Engineer: What surface does this antibody Fv cover on its target, a methyltransferase domain-containing protein from Fructilactobacillus sanfranciscensis?

The target sequence is MQLLDMGTGGGELLKKFNHPAKNTQVTEAWEPNIKLLKQTLAIEGVRVIENEHEADIPVADNSLDMITNSHAAFDAELVKQKLKQNGLFITQQVGALNNYSLSRYLDHNHQIAYPDNTLFNTVMTFEKLGFEIIYFAEYRPVMKFFDVGAIVYYASVIPWEFPDFSVENNLCELQNLAKIIHQFRSISTNEDRFIMIARKK

The starting design is VH: QVQLVQSGAEVKKPGSSVKVSCKASGGGFKLYAIIWVRQAPGQGLEWMGRIRVFFDSTNYAQKFQGRVTITADKSTTTAYMELSSLRSEDTAVYYCARRLVFKSPKDNEDWGQGTLVTVSS VL: DIQMTQSPSTLSASVGDRVTITCRASQSVYSILAWYQQKPGKAPKLLIYKASYLESGVPSRFSGSGSGTEFTLTISSLQPDDFATYYCQQRDELPYTFGQGTKLEIK

The two are predicted to dock like this:
Amino acid sequence: MQLLDMGTGGGELLKKFNHPAKNTQVTEAWEPNIKLLKQTLAIEGVRVIENEHEADIPVADNSLDMITNSHAAFDAELVKQKLKQNGLFITQQVGALNNYSLSRYLDHNHQIAYPDNTLFNTVMTFEKLGFEIIYFAEYRPVMKFFDVGAIVYYASVIPWEFPDFSVENNLCELQNLAKIIHQFRSISTNEDRFIMIARKK
Amino acid sequence: QVQLVQSGAEVKKPGSSVKVSCKASGGGFKLYAIIWVRQAPGQGLEWMGRIRVFFDSTNYAQKFQGRVTITADKSTTTAYMELSSLRSEDTAVYYCARRLVFKSPKDNEDWGQGTLVTVSS
Amino acid sequence: DIQMTQSPSTLSASVGDRVTITCRASQSVYSILAWYQQKPGKAPKLLIYKASYLESGVPSRFSGSGSGTEFTLTISSLQPDDFATYYCQQRDELPYTFGQGTKLEIK
Repeated sequence: MQLLDMGTGGGELLKKFNHPAKNTQVTEAWEPNIKLLKQTLAIEGVRVIENEHEADIPVADNSLDMITNSHAAFDAELVKQKLKQNGLFITQQVGALNNYSLSRYLDHNHQIAYPDNTLFNTVMTFEKLGFEIIYFAEYRPVMKFFDVGAIVYYASVIPWEFPDFSVENNLCELQNLAKIIHQFRSISTNEDRFIMIARKK
Repeated sequence: QVQLVQSGAEVKKPGSSVKVSCKASGGGFKLYAIIWVRQAPGQGLEWMGRIRVFFDSTNYAQKFQGRVTITADKSTTTAYMELSSLRSEDTAVYYCARRLVFKSPKDNEDWGQGTLVTVSS
Repeated sequence: DIQMTQSPSTLSASVGDRVTITCRASQSVYSILAWYQQKPGKAPKLLIYKASYLESGVPSRFSGSGSGTEFTLTISSLQPDDFATYYCQQRDELPYTFGQGTKLEIK
């Protein structure tokens, strides 16, 4: 069974699969993770693919039995092209509305970067491509920030939610958020999470 | 609406250097790769190198390794390409392009207008 | 470096014709191939990415196909605006090399 894990991070999910390394490939576009993977999974025989665009799947057509995807961008038509008949696509995603209230406060002209990244749109897209939808679910938990430093860190490492964020550009907003946190102990936003399992027919 | 604006044409002598700028608009600069491509008169397109802005990470074609330096300034949303030890065969139009690389299912791509660099004695 | 070879180098055609341009890679680039259109004095314009996906705003008369080492750009019914030079580019392995170009001329 040929397995590709898109956006594998440190490979933590793959270790739980215990799948033969010679039948396992991973993609990653995040440079610190690529360096880690070349020192770990690649030594074990897993093919580690550094891709320029995280939605790319640089493998032969109809070659994969399963594609797993944790929080990486994907192209549904490319997923279909690379899966064998009856192959599985399993994705867990951070959806379009993740932390929207915070992103909008930090940038009044904020537009949702990937507005189609929702459970509903994802399910409909794969159904139109002829996939069988085996499972889906969505969940919108509260995320709380207890100090402004946590906000600065989060916004600094998530460039796609906060594309123009910097302390210099957002000093006034950060000062206001600090006052709110001082007075009310925290501020809250909502995550946007979904999962889908689809089979190519 | 122009998203990438490059600096103007330059005339240079052999052995000198040129630094071409590429100013991006429309926000999200750190989400992009900035790519440099050149085209000599009557010739095809030649990929020179790129910078992934968020990582400040560069890659160069072997042909230009050691002569090209690509940089990006996040505060001015401007990328630069500097080519040193110029020769007459470096006469070309130099283009910048940008591609959105984070979390996008599509390859969003914009091109600058090009910068003619003429190398002559 | 991956070598990209286009054929033909020049193609003469009339408005309404169906034309095909071929691009061959020296090794597999899977489906990681783009097609560009360039008019004199202008920057290249992306037409097709990932071998077969139309870029936003590109007319449906353009199509791409192929995988591995051989790729085809097809224009189903030429329009006056389509007379230009066309380039393929592989994006699988750095440096992302271009083909030498195909000039499409009015007959």

Analyst: Mostly loops rich in acidic residues, tryptophans and prolines, plus a few helix edges. Every structure and outcome here is a computed prediction, untested by experiment. Numbering runs sequentially along each chain; H: and L: mark the binder's heavy and light chains, and unprefixed residues are the target's.

Engineer: The first variant pairs H:L31N with H:S104D. H:Leu31 in CDR-H1 rests on Pro159, Trp160 and Pro163; H:Ser104 in CDR-H3 touches Tyr114 and hydrogen-bonds to His53 through its backbone. Should I order it?

Analyst: It is predicted to bind worse than the start, and no reliable pose emerges. Lost hydrophobic contact or added negative charge near an acidic surface could be responsible, but the edits can't be separated.

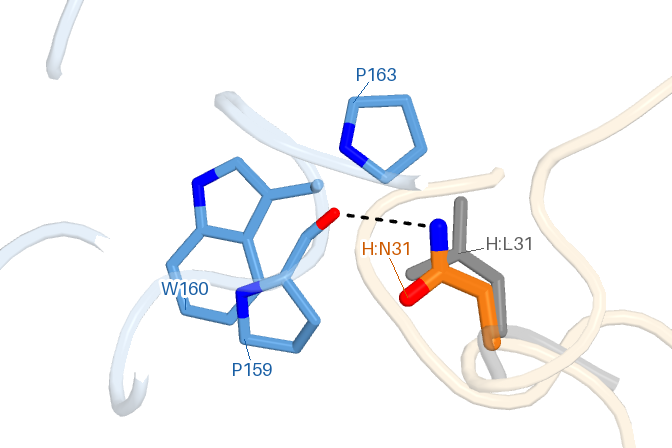
H:L31N beside Pro159, Trp160 and Pro163, with the old side chain gray, the new one orange and target residues blue. Each close-up shows one of several predicted models, with close polar atoms joined by dashes; the description keeps to bonds found in a majority of the models.

Engineer: L:Tyr53 in CDR-L2 lies against Glu77 and hydrogen-bonds to the backbone of Glu77 and Leu78. What does L:Y53R do?

Analyst: It strengthens predicted binding, giving the best design so far. Arginine keeps the Glu77 contact and forms a salt bridge with Asp75, so positive charge probably suits this acidic spot.

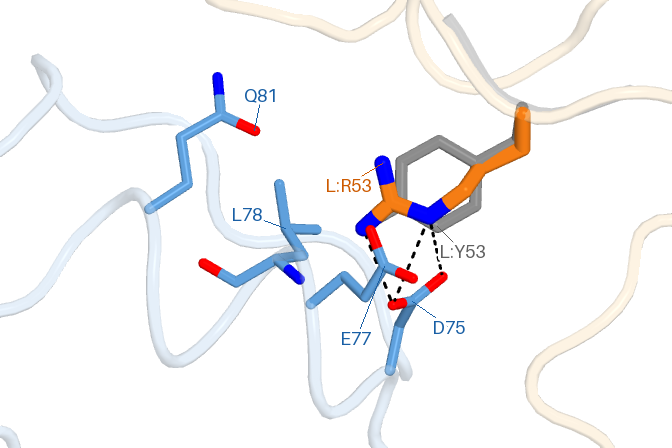
L:Y53R with Asp75, Glu77, Leu78 and Gln81.

Engineer: H:Leu100 in CDR-H3 only grazes His53. If H:L100P were the only change to that design, would binding stay the same?

Analyst: No, it is expected to decrease. Proline sits against His53, but H:Arg50 loses its salt bridge with Glu52. The rigid ring may reshape the loop and disturb its neighbours.

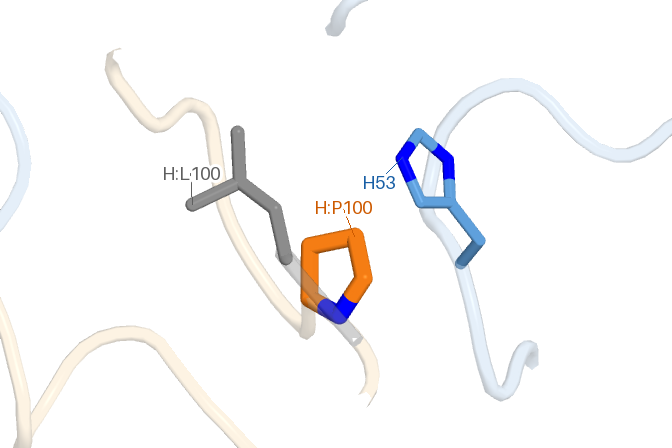
H:L100P next to His53.

Engineer: Consider H:K106V with L:S31T. H:Lys106 in CDR-H3 now hardly reaches His53, while L:Ser31 in CDR-L1 hydrogen-bonds to Gln81 and Lys82. Better or worse?

Analyst: Far worse in the prediction, with no dependable placement. Removing a positive charge or crowding the serine's hydrogen bonds might explain it; neither edit can be singled out.

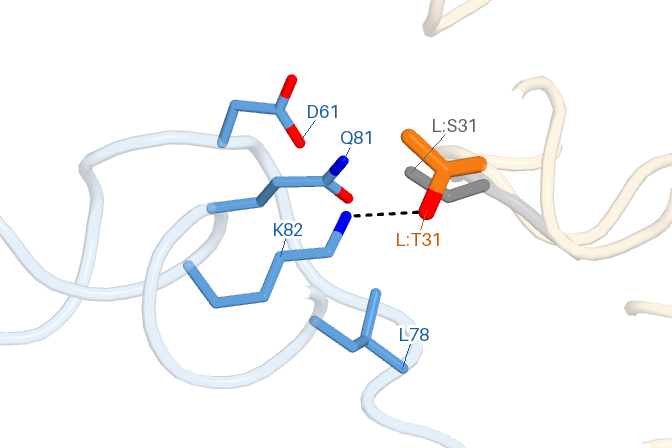
L:S31T with Asp61, Leu78, Gln81 and Lys82.

Engineer: H:Ser104 still has its backbone hydrogen bond to His53. What does H:S104L do?

Analyst: It greatly weakens modelled binding. Leucine packs against Tyr114 and shifts its backbone bond there, while H:Pro105 leaves Asp75 and the bridge from H:Arg50 to Glu52 breaks. The larger side chain seems to push the loop out of position.

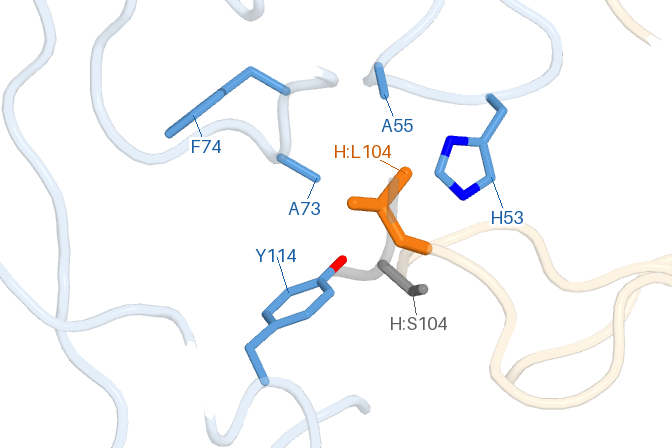
H:S104L among His53, Ala55, Ala73, Phe74 and Tyr114.

Engineer: H:Phe29 in CDR-H1 just brushes Asp164. With H:F29R alone, would binding be unchanged?

Analyst: Yes, predicted binding stays about level, so the edit isn't kept. Arginine only skims Ala113, and gains and losses elsewhere may cancel.

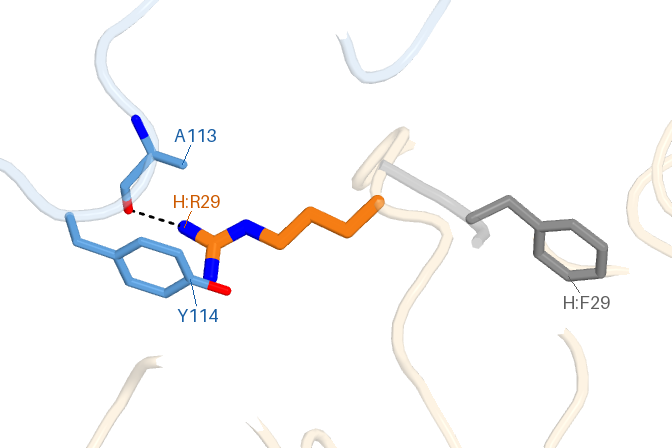
H:F29R near Ala113 and Tyr114.

Engineer: H:Asp107 in CDR-H3 makes marginal contact with His53. Would an H:D107E variant bind better or worse?

Analyst: Better, by prediction, and it becomes the best design so far. Glutamate's contact is just as marginal, while L:Lys50 switches its salt bridge from Asp75 to Asp56. The contacts don't clearly explain the gain.

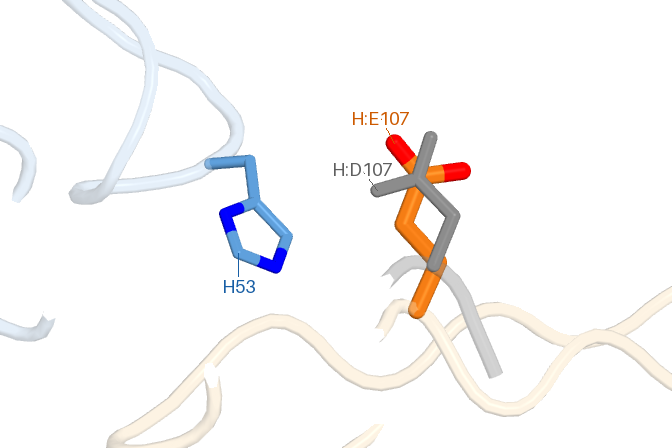
H:D107E beside His53.

Engineer: H:Arg52 in CDR-H2 forms salt bridges with Glu31 and Glu50 and hydrogen-bonds to the Ala29 backbone. What does H:R52L do?

Analyst: It sharply weakens predicted binding and leaves the pose uncertain. Leucine can make none of those bonds, and probably leaves the glutamates without a partner.

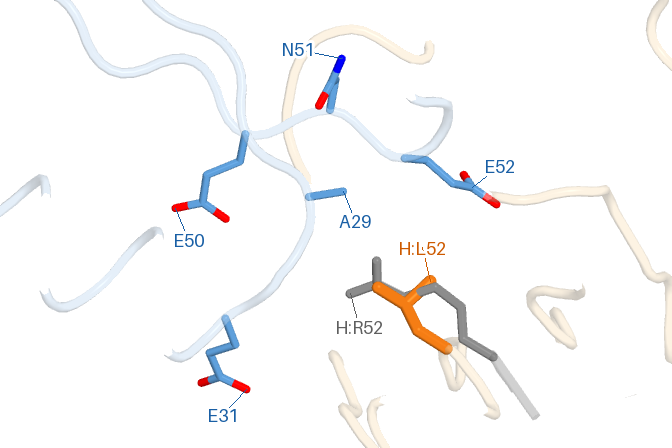
H:R52L with Ala29, Glu31, Glu50, Asn51 and Glu52.

Engineer: H:Gly27 in CDR-H1 has only a faint contact with Asp164. Would binding hold with H:G27D?

Analyst: No, it is computed to fall steeply, with no trustworthy pose. Aspartate may repel Asp164, or the loop may need glycine's flexibility.

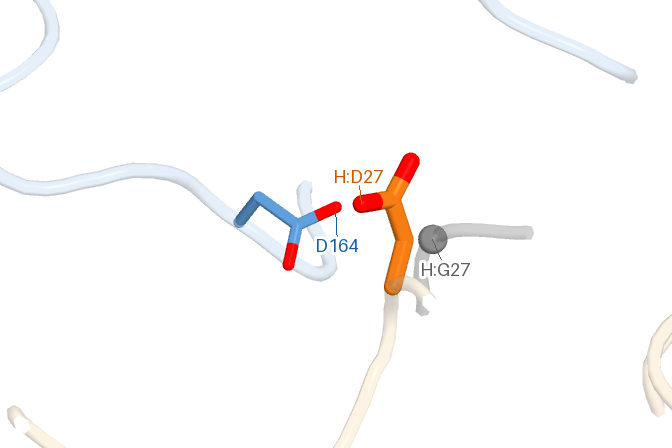
H:G27D near Asp164.

Engineer: Take H:R52I with L:S31N. The arginine holds Glu31, Glu50 and Ala29, and the serine holds Gln81 and Lys82. Is that worth ordering?

Analyst: Predicted binding is far worse, and the complex has no settled arrangement. Losing the arginine could be enough, as it was with leucine, so this says little about asparagine itself.

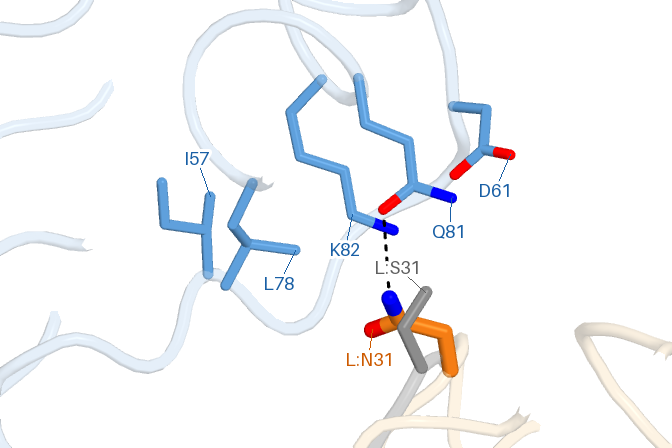
L:S31N with Ile57, Asp61, Leu78, Gln81 and Lys82.

Engineer: H:Phe54 in CDR-H2 nestles against Trp30, Val157 and Pro159. What does H:F54I do?

Analyst: It weakens modelled binding severely, and no convincing pose remains. Isoleucine is hydrophobic too, so this patch likely needs a broad, flat ring.

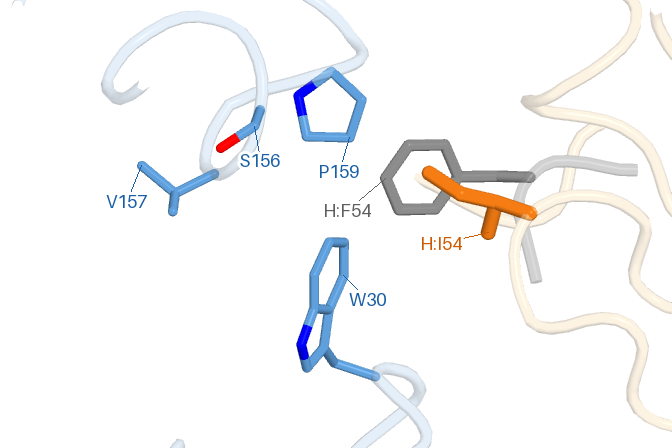
H:F54I among Trp30, Ser156, Val157 and Pro159.

Engineer: Back to H:Ser104 and its backbone bond to His53. Would H:S104T leave binding the same?

Analyst: No, it is expected to increase, making this the best design so far. Threonine keeps that bond and adds contact with Tyr114. H:Val101 gains a backbone hydrogen bond with Glu54, though H:Phe102 leaves Pro159 and Trp160. One extra methyl group apparently fits where leucine is too bulky.

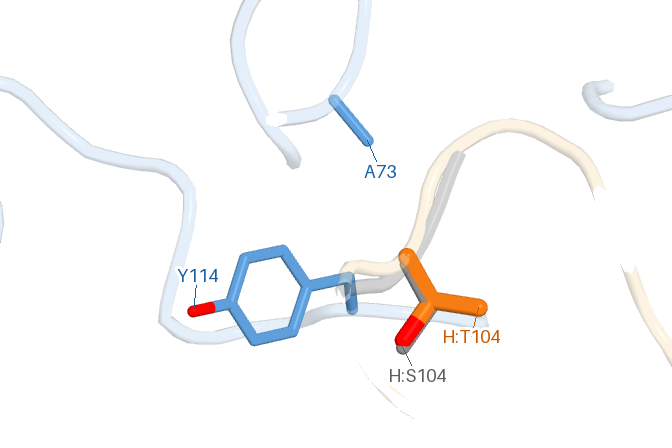
H:S104T with Ala73 and Tyr114.

Engineer: Now H:K103R with L:Y96S. H:Lys103 in CDR-H3 lies on Trp160 and hydrogen-bonds to Glu54 and the His71 backbone; L:Tyr96 in CDR-L3 touches Glu52. Better or worse?

Analyst: Predicted binding improves, and both edits join the best design so far. Arginine keeps lysine's contacts and also packs against His71, while serine makes no lasting target contact. Glu52 gains a salt bridge with H:Arg52 and loses one with H:Arg99. Broader packing or freed space could help, but neither edit can take sole credit.

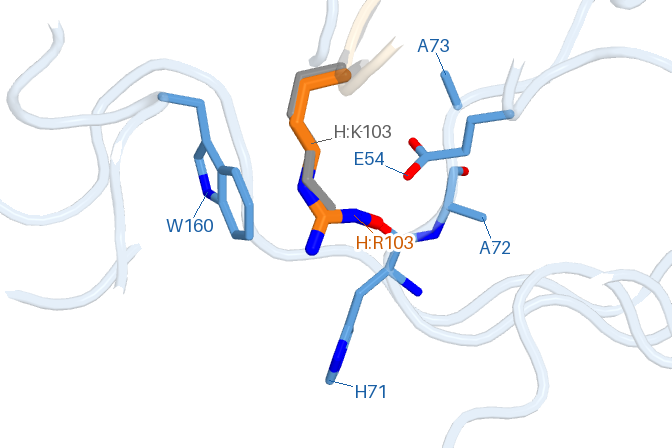
H:K103R with Glu54, His71, Ala72, Ala73 and Trp160.

Engineer: H:Phe54 now rests on Trp30 and Pro159. What does H:F54W do?

Analyst: Nothing notable; predicted binding holds steady, and phenylalanine stays. Tryptophan covers the same residues, suggesting that an aromatic ring matters and extra size adds little.

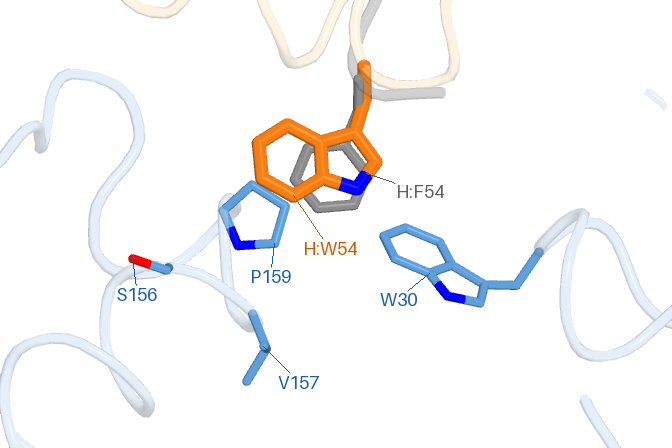
H:F54W among Trp30, Ser156, Val157 and Pro159.

Engineer: Which design is best overall?

Analyst: The one carrying L:Y53R, H:D107E, H:S104T, H:K103R and L:Y96S. It has a confidently modelled interface and is predicted to bind far better than the start.

Its sequence is VH: QVQLVQSGAEVKKPGSSVKVSCKASGGGFKLYAIIWVRQAPGQGLEWMGRIRVFFDSTNYAQKFQGRVTITADKSTTTAYMELSSLRSEDTAVYYCARRLVFRTPKENEDWGQGTLVTVSS VL: DIQMTQSPSTLSASVGDRVTITCRASQSVYSILAWYQQKPGKAPKLLIYKASRLESGVPSRFSGSGSGTEFTLTISSLQPDDFATYYCQQRDELPSTFGQGTKLEIK

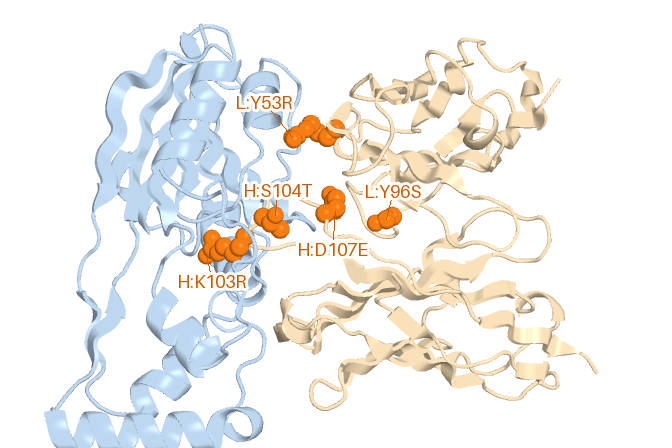
The whole final complex, with the target pale blue, the binder pale orange and side chains that differ from the start as orange spheres.

Engineer: So what does this target want from a binder?

Analyst: The predictions favor positive side chains facing its acidic residues: H:Arg52 at Glu31 and Glu52, H:Arg50 at Glu52, L:Arg53 at Asp75 and L:Lys50 at Asp56. They favor an aromatic ring at H:54 against Trp30 and Pro159, flanked by hydrophobic H:Phe55 and H:Leu31.

In CDR-H3, they favor backbone hydrogen bonds to His53 and Glu54, a long basic side chain at H:103 reaching His71 and Trp160, a small threonine against Tyr114 at H:104, and glutamate at H:107 for unclear reasons. L:Ser31 bonds to Gln81 and Lys82 and seems prudent to keep, although it is only ever changed alongside another edit.

They argue against aliphatic replacements for H:Arg52, isoleucine at H:54, leucine's bulk at H:104, proline at H:100 and aspartate at H:27. Those last two positions hardly touch the target with their original residues, so sparse contact doesn't make a position safe to change.